The binder covered a two-part surface on UPF0336 protein ASG56_12085, from the Terrabacteria group: the exposed edge of a beta strand and, beside it, a patch of helices and loops. The starting design, a 65-residue minibinder, paired its second strand with that edge and laid its two helices against the neighboring patch.

Target sequence: MTATASIEAVSTESGAGRPVDPAAHTASKVGHHYRMPDFYEIGREKVREYSRAVQNDHPAHISEDAAAELGYEHLVAPATFISVVGIIAQKAMFDEVITGYDLSQIMQADQRLEFHRPIVAGDRLTVDVSLDSFRQMGGSDIIITKNIVTDEAGDEVMTSWTTLVARSGGGSDQDALDMAKGVMKHDA

Starting binder: DGYVLDIDDFDPRDVDREGLRKTVSKINSKFPDLKELRIRFDDGADPEDAFSIFAALVRSYLADR

Folding the sequences together gives this model.
């Protein structure tokens, strides 16, 4: 009976309304970007509060005079302050890019952050999230996501890559992690 | 010109508050020279507790407020 095969082929070719498996759906998003519609403004007092909370008391994070001695117009945030913006990017990544997986299927392999300049108070930062690569290896899905943080002038502040492994088959967690670490230098 | 910092075997699940504070301090001690941070997660790290270094660092900040 060729009609069943023809119907399946036609439905696949049309694509309209047909479910796709999560891996195929995710793979189709490689190269697509999601730009967060709003910015995060770096508060002067937030920088001070954060710096004290993480026990980083370098003068440039607290005193505008000290920041000026290093050439910055405003308080400089500690490097780890980027995490406040990064958690927003992480949520967007799961909401917009990595869908269809149960979180218990996902393991973290590595993350790489490039700092292009320090964050300073008054910065208005936006985030672009994209799926940098997707590969299926040994029953696992290996996913590299990319975040680009830019200021109001369009200059890059930080770029990060995160390598994730999602189980899709019968491989072991250790085997999946070993494969992911082998591809962690993609685009590096 | 720029410092590259490697953090190996990071496990946001098992790091206690002191371990997180030490990691944060290590990263921030490279100011203003930090160019790149590379984190390799411990084998078997589970995203349900903290998905990325971002979530772990935010948790550390919130706990100390």
């Amino acid at each position: 009976m060729t009609a069943t095969a023809s119907i399946e082929a036609v439905s696949t070719e049309s694509g309209a309304g047909r479910p796709v498996d999560p891996a195929a759906h995710t793979a189709s998003k490689v190269g697509h970007h999601y730009r967060m519609p709003d910015f995060y403004e770096i508060g002067r007092e937030k920088v001070r509060e954060y710096s004290r909370a993480v026990q980083n008391d370098h003068p440039a994070h607290i005193s505008e005079d000290a920041a000026a001695e290093l050439g910055y117009e405003h308080l400089v945030a500690p490097a780890t302050f980027i995490s406040v913006v990064g958690i927003i990017a992480q949520k967007a990544m799961f909401d917009e890019v990595i869908t269809g997986y149960d979180l218990s299927q996902i393991m973290q392999a590595d993350q790489r952050l490039e700092f292009h300049r320090p964050i300073v108070a008054g910065d208005r930062l936006t985030v672009d999230v994209s799926l940098d690569s997707f590969r299926q290896m040994g029953g696992s899905d290996i996913i590299i996501t990319k975040n680009i943080v830019t200021d109001e002038a369009g200059d890059e502040v930080m770029t990060s890559w995160t390598t994730l492994v999602a189980r899709s088959g019968g491989g072991s967690d250790q085997d999946a992690l070993d494969m992911a670490k082998g591809v962690m230098k993609h685009d590096a | 010109d720029g410092y590259v910092l490697d953090i190996d075997d990071f496990d946001p699940r098992d790091v206690d508050r002191e371990g997180l504070r030490k990691t944060v301090s290590k990263i921030n001690s490279k100011f203003p020279d930090l160019k790149e941070l590379r984190i390799r997660f411990d084998d078997g790290a589970d995203p349900e507790d903290a998905f990325s270094i971002f979530a772990a660092l935010v948790r550390s900040y919130l706990a100390d407020r």

None of these binders was made or tested, so every structure and binding effect here is a computed prediction. Each mutant was built from, and compared with, the best design so far, called the incumbent. Swaps always refer to binder residues.

## Mutant 1: E36D, L37F, R38M

All three swaps fell on the pairing strand. E36 formed a salt bridge with target R112, L37 packed against target L113 and shared a backbone hydrogen bond with it, and R38 sat near the like charge of target R112.

Carrying these swaps, the complex was predicted to be far less stable than the incumbent's. No reliable pose emerged. The shorter aspartate may have weakened the salt bridge, or phenylalanine may have crowded the strand, but their effects could not be separated.

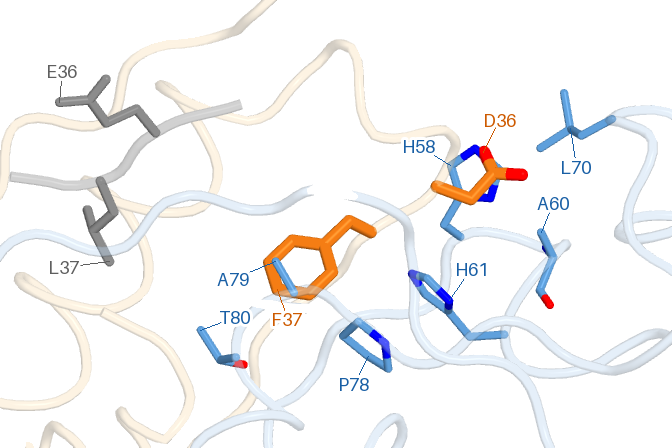
L37F and E36D laid onto the incumbent's pose near target H58, H61 and P78 to T80, with old side chains gray, new ones orange and target residues blue. Dashes in these pictures mark polar contacts in a single prediction; the description keeps to bonds found in a majority of the models.

## Mutant 2: L37V, S52P

L37 rested on target L113, while S52, in the second helix, only grazed target Q108 and Q111.

Predicted affinity showed no real departure from the incumbent, which stayed. V37 kept the backbone bond to target L113 and packed on target F115 instead, and P52 remained peripheral. Valine is hydrophobic and well suited to strands, which probably made it an acceptable substitute.

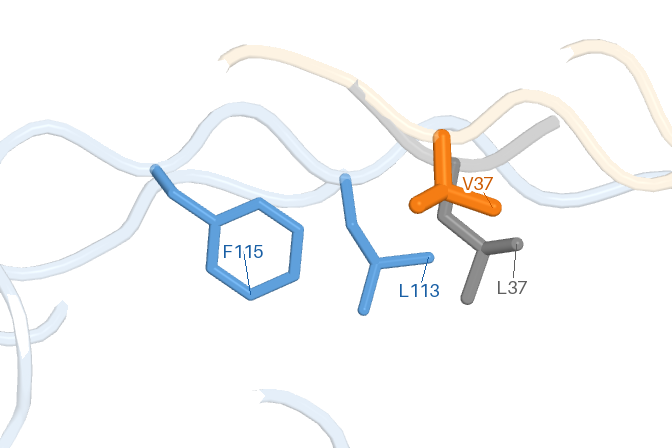
L37V with target L113 and F115.

## Mutant 3: L34Q, L37W

L34, in the loop before the pairing strand, packed on target F115, and L37 on target L113.

This variant looked like a much worse binder than the incumbent in the prediction. Q34 had no lasting contact, whereas W37 kept the backbone bond and touched target A79, L113 and F115. Its wider reach did not rescue the mutant. Losing the hydrophobic contact at 34, or having to accommodate a large ring at 37, could have been responsible.

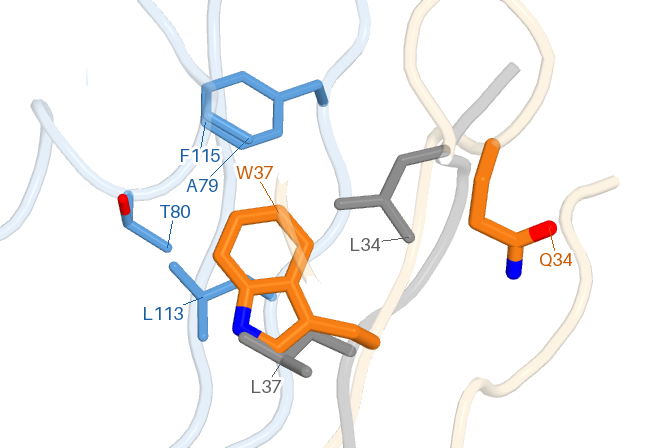
L37W and L34Q with target A79, T80, L113 and F115.

## Mutant 4: L37Q, F51W, L57A

Besides L37 on target L113, this mutant altered two residues of the second helix. F51 packed on target Q90, F94 and L164, and L57 on target T80 and S83.

Frankly, the prediction looked like a long step backward, and the binder could not be placed with confidence. Each swap carried a plausible cost: a polar group in a hydrophobic spot at 37, extra bulk at 51 and lost packing at 57.

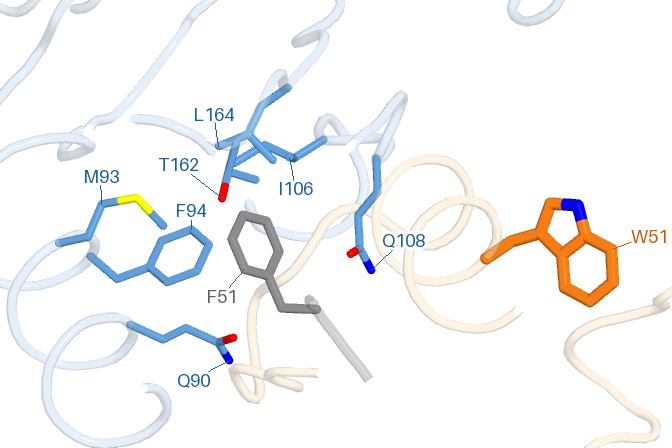
F51W overlaid on the incumbent's pose among target Q90, F94, I106, Q108 and L164.

## Mutant 5: V24H, F54Y

V24, in the first helix, packed on target V54 and T80. Binder F54, in the second, lay against target S83, G86 and L113.

With these swaps, the modelled complex appeared much less stable than the incumbent's and had no dependable pose. Both put polar groups into packed positions. Burying a histidine nitrogen or a tyrosine hydroxyl without a hydrogen-bond partner is costly, which may have been the trouble.

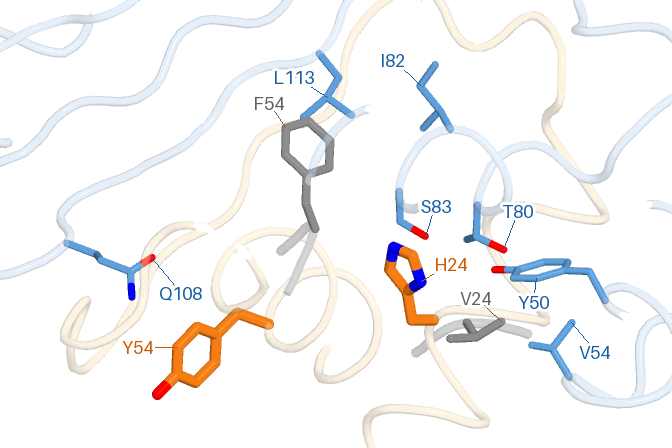
F54Y and V24H overlaid on the incumbent's pose near target Y50, V54, T80, S83 and L113.

## Mutant 6: F31Q, L37N

The loop residue F31 nestled among target H58, A60, H61, L70 and V76, and L37 lay on target L113.

Computed affinity fell steeply from the incumbent's, and no trustworthy binding arrangement was found. Two hydrophobic side chains had become polar amides, which probably could not replace the ring's broad packing or the leucine's fit beside the strand.

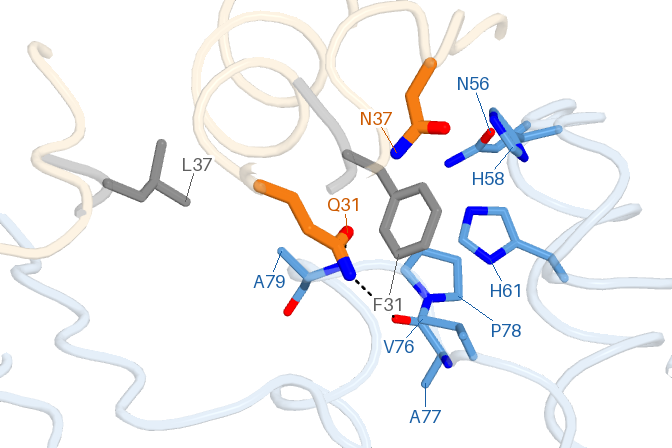
F31Q and L37N with target N56, H58, H61 and V76 to A79.

## Mutant 7: L34V, R65D

L34 packed on target F115, while R65, at the binder's C-terminus, had no consistent partner.

The variant was predicted to be a worse binder than the incumbent. V34 touched target A79 as well as F115, and D65 stayed uninvolved. Elsewhere, binder R38 gained a salt bridge to target D110, while binder A50 lost its backbone bond to target Q108. These mixed changes gave no clear explanation.

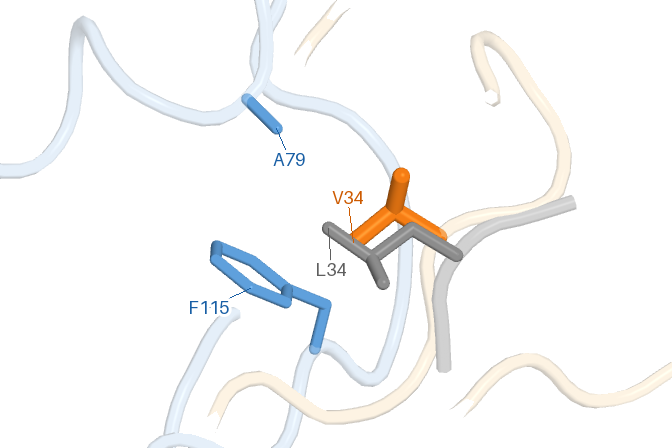
L34V with target A79 and F115.

## Mutant 8: K35L, L37F, F51L

K35 shared a backbone hydrogen bond with target F115, L37 paired with target L113, and F51 packed on target Q90, F94 and L164.

This mutant looked like a major setback in the model, with no credible pose. Every mutant with an aromatic ring at 37 had now fared badly, suggesting limited room there, though each carried other swaps. Leucine at 51 may also have fitted less well than the flat phenyl ring.

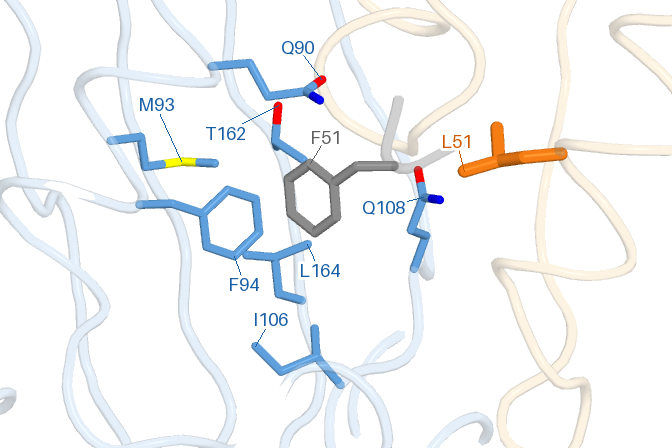
F51L overlaid on the incumbent's pose among target Q90, F94, I106, Q108 and L164.

## Mutant 9: I39T, R40L, I53L

I39 paired its backbone with target Q111. R40 only brushed target A109 and D110, and I53, in the second helix, was at the fringe of target Q111.

The complex carrying these swaps was predicted to be far less stable than the incumbent's, and its pose was uncertain. The old contacts explained little. Threonine can make the same backbone bonds as isoleucine, so lost hydrophobic support beneath the strand was one possibility.

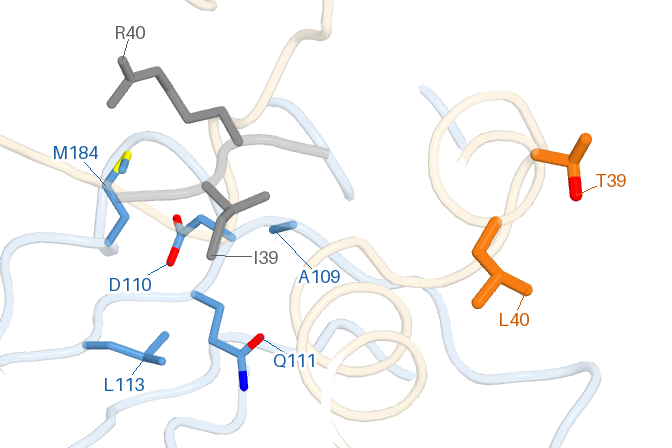
I39T and R40L overlaid on the incumbent's pose near target A109, D110, Q111 and L113.

## Mutant 10: P47I, L57I, L62P

In the second helix, P47 packed on target I106, and L57 on target T80 and S83. L62, in the tail, made no regular contact.

Predicted affinity improved, and this mutant became the incumbent, carrying all three swaps forward. I47 reached target F94 as well as I106, I57 made a backbone hydrogen bond to target Y50, and P62 remained free. In the first helix, R21 gained a hydrogen bond to the backbone of target V54, and N28 gained one to target N56. Isoleucine at 47 plausibly covered the hydrophobic patch better than proline, although no swap was tried alone.

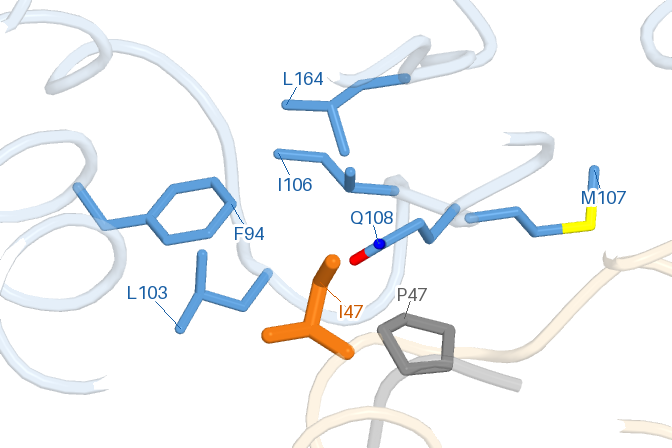
P47I with target F94, L103, I106, M107, Q108 and L164.

## Mutant 11: N28I, R38L, A45K

In the new incumbent, N28 hydrogen-bonded to target N56 and T80 and to the backbone of target A79 and T80. R38 formed a salt bridge with target D110, and the loop residue A45 paired its backbone with target Q108.

This variant was modelled as a far poorer binder than the incumbent and lacked a convincing pose. Isoleucine cannot make asparagine's side-chain hydrogen bonds, nor can leucine form a salt bridge, so lost polar pairing was a likely contributor.

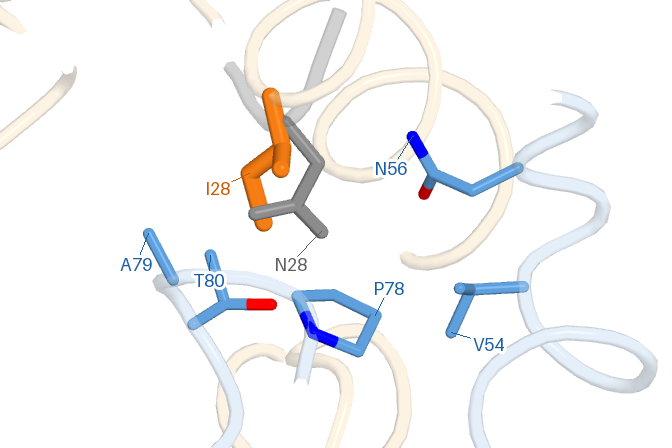
N28I overlaid on the incumbent's pose near target V54, N56, P78, A79 and T80.

## Mutant 12: R38H, I39V

R38 held the salt bridge to target D110. I39 paired with target Q111 and packed on both it and target L113.

The prediction looked like a step backward. H38 hydrogen-bonded to target D110 and R112 but made no salt bridge, and V39 kept its backbone bond while losing the packing. The first helix also lost its newly gained bonds to target V54 and N56. A largely neutral histidine and a shorter hydrophobic side chain may each have loosened the strand's grip.

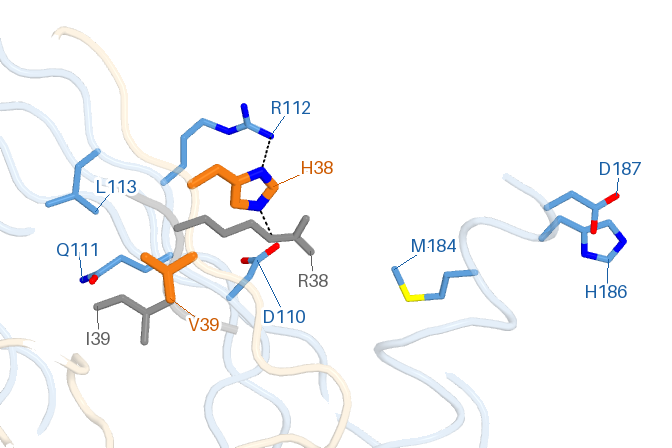
R38H and I39V with target D110, Q111, R112 and L113.

## Mutant 13: L34F, A45I

These swaps lay in the loops flanking the pairing strand, where L34 packed on target F115 and A45 bonded through its backbone to target Q108.

With both in place, the computed complex appeared much less stable than the incumbent's. Yet both contacts survived, and I45 added packing on target Q108. The first helix again lost its bonds to target V54 and N56. Bulkier loops may have shifted the binder, but the local contacts did not account for so large a drop.

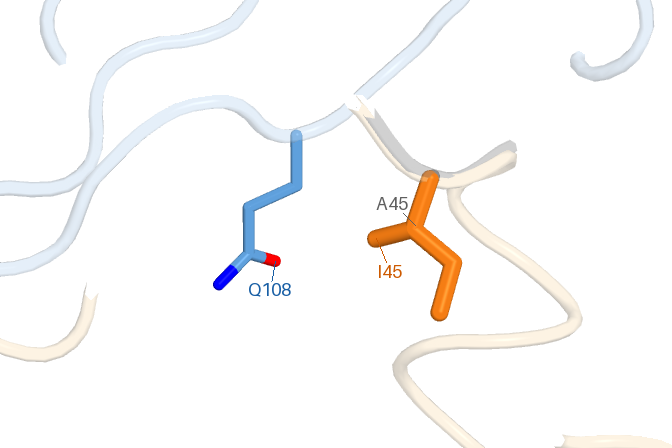
A45I with target Q108.

## Mutant 14: I27Y, D46P

I27, in the first helix, packed on target T80. D46, just before the second helix, skimmed target I106 and M107.

Expected affinity declined sharply from the incumbent's. Y27 had no stable target contact, P46 stayed marginal, and binder L37 lost its packing on target L113. Tyrosine may have been too large for isoleucine's place, or proline may have constrained the loop unfavorably.

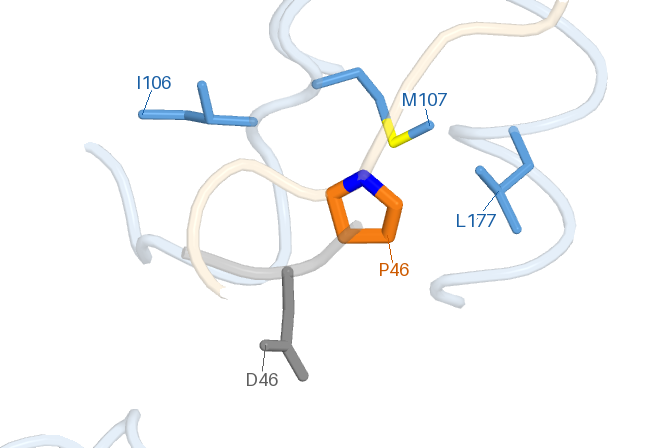
D46P with target I106, M107 and L177.

## Mutant 15: S25M, R38I

S25, in the first helix, lightly touched target V54, Q55 and N56, and R38 was salt-bridged to target D110.

The variant looked like a weaker predicted binder than the incumbent. M25 packed on target Q55 and I38 on target R112, but the salt bridge was gone, as were the first helix's bonds to target V54 and N56. Every mutant replacing R38 had declined, consistent with a useful charge there, though none isolated it.

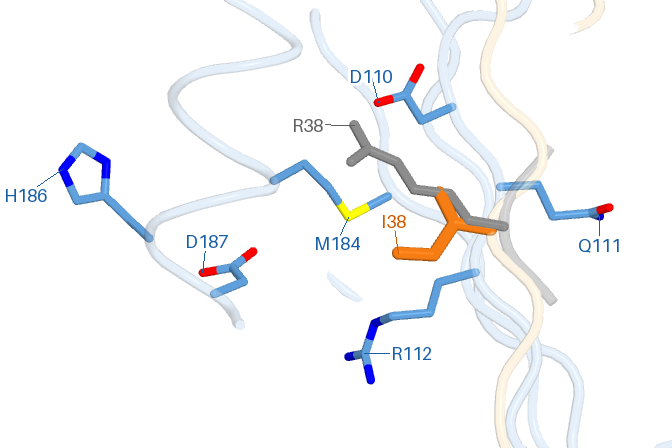
R38I with target D110, Q111 and R112.

## Mutant 16: D46L, S60F

D46 lay at the margin of target I106 and M107. S60, just past the second helix, had no settled contact.

This mutant looked like an improvement in the model and became the incumbent, with both swaps retained. F60 packed on target Y50, A53 and V54, while L46 remained at the margin. Binder P62 now touched target E49, although binder F41 lost its backbone bond to target A109. Covering a hydrophobic helix face with an aromatic ring was the likeliest benefit, but a contribution from L46 could not be excluded.

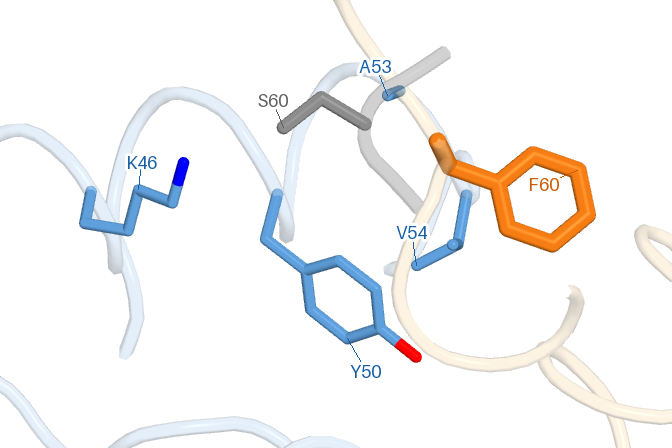
S60F with target K46, Y50, A53 and V54.

## Mutant 17: G44L, I57D, P62R

The loop residue G44 grazed target M107, Q108 and L177. I57 made a backbone hydrogen bond to target Y50, and P62 packed on target E49.

Carrying these swaps, the complex was predicted to be far less stable than the incumbent's, and no pose could be trusted. Aspartate may have put a charge where a sizeable hydrophobic side chain was needed, and leucine may have strained a turn that relied on glycine's flexibility.

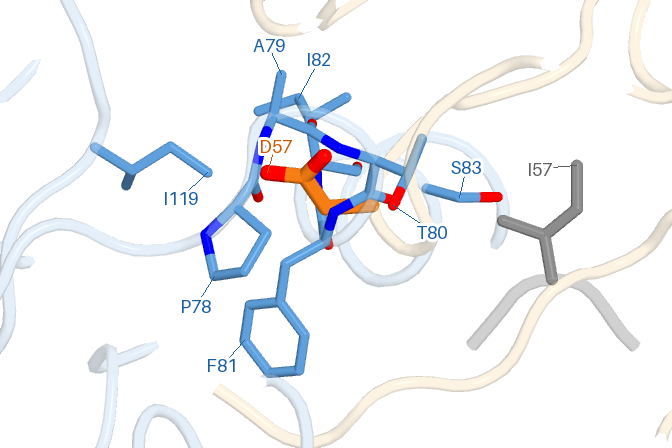
I57D overlaid on the incumbent's pose near target P78 to S83 and I119.

## What the target wanted

The best design was mutant 16, which carried D46L, P47I, L57I, S60F and L62P. It was predicted to bind far better than the starting design, with a confidently modelled interface.

Final binder: DGYVLDIDDFDPRDVDREGLRKTVSKINSKFPDLKELRIRFDDGALIEDAFSIFAAIVRFYPADR

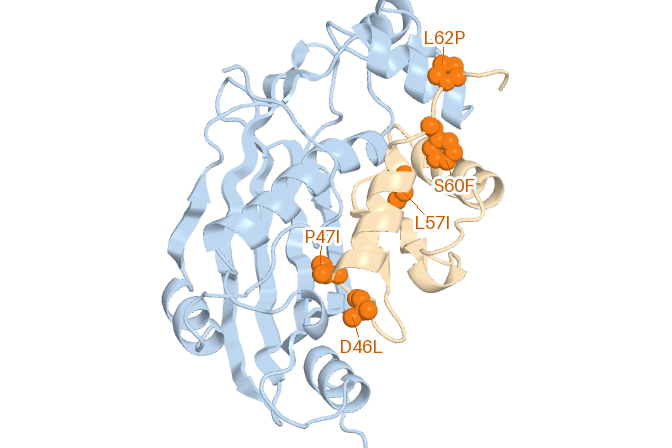
The final complex, with the target pale blue, the binder pale orange and side chains that differ from the start shown as orange spheres.

Because swaps always came in groups, preferences at single positions remained inferences. Along the target's strand, the predictions favored backbone pairing of binder residues 35, 37 and 39 with target F115, L113 and Q111. The preferred side chains were leucine at 34, leucine or valine at 37 and isoleucine at 39, with binder E36 and R38 supplying opposite charges to target R112 and D110.

Beside the strand, they favored compact hydrophobic residues at binder positions 24 and 27 against target T80, asparagine at 28 for hydrogen bonding, and phenylalanine at 31, 51 and 54, with an aliphatic residue at 57. The gains came with added hydrophobic cover at the two ends of the second helix: isoleucine at 47 on target F94 and I106, and phenylalanine at 60 on target Y50, A53 and V54.

The predictions argued against aromatic or polar side chains at 37, polar groups in the packed positions, extra bulk in the loops flanking the strand, and trading the polar pairings at 28 and 38 for hydrophobic residues.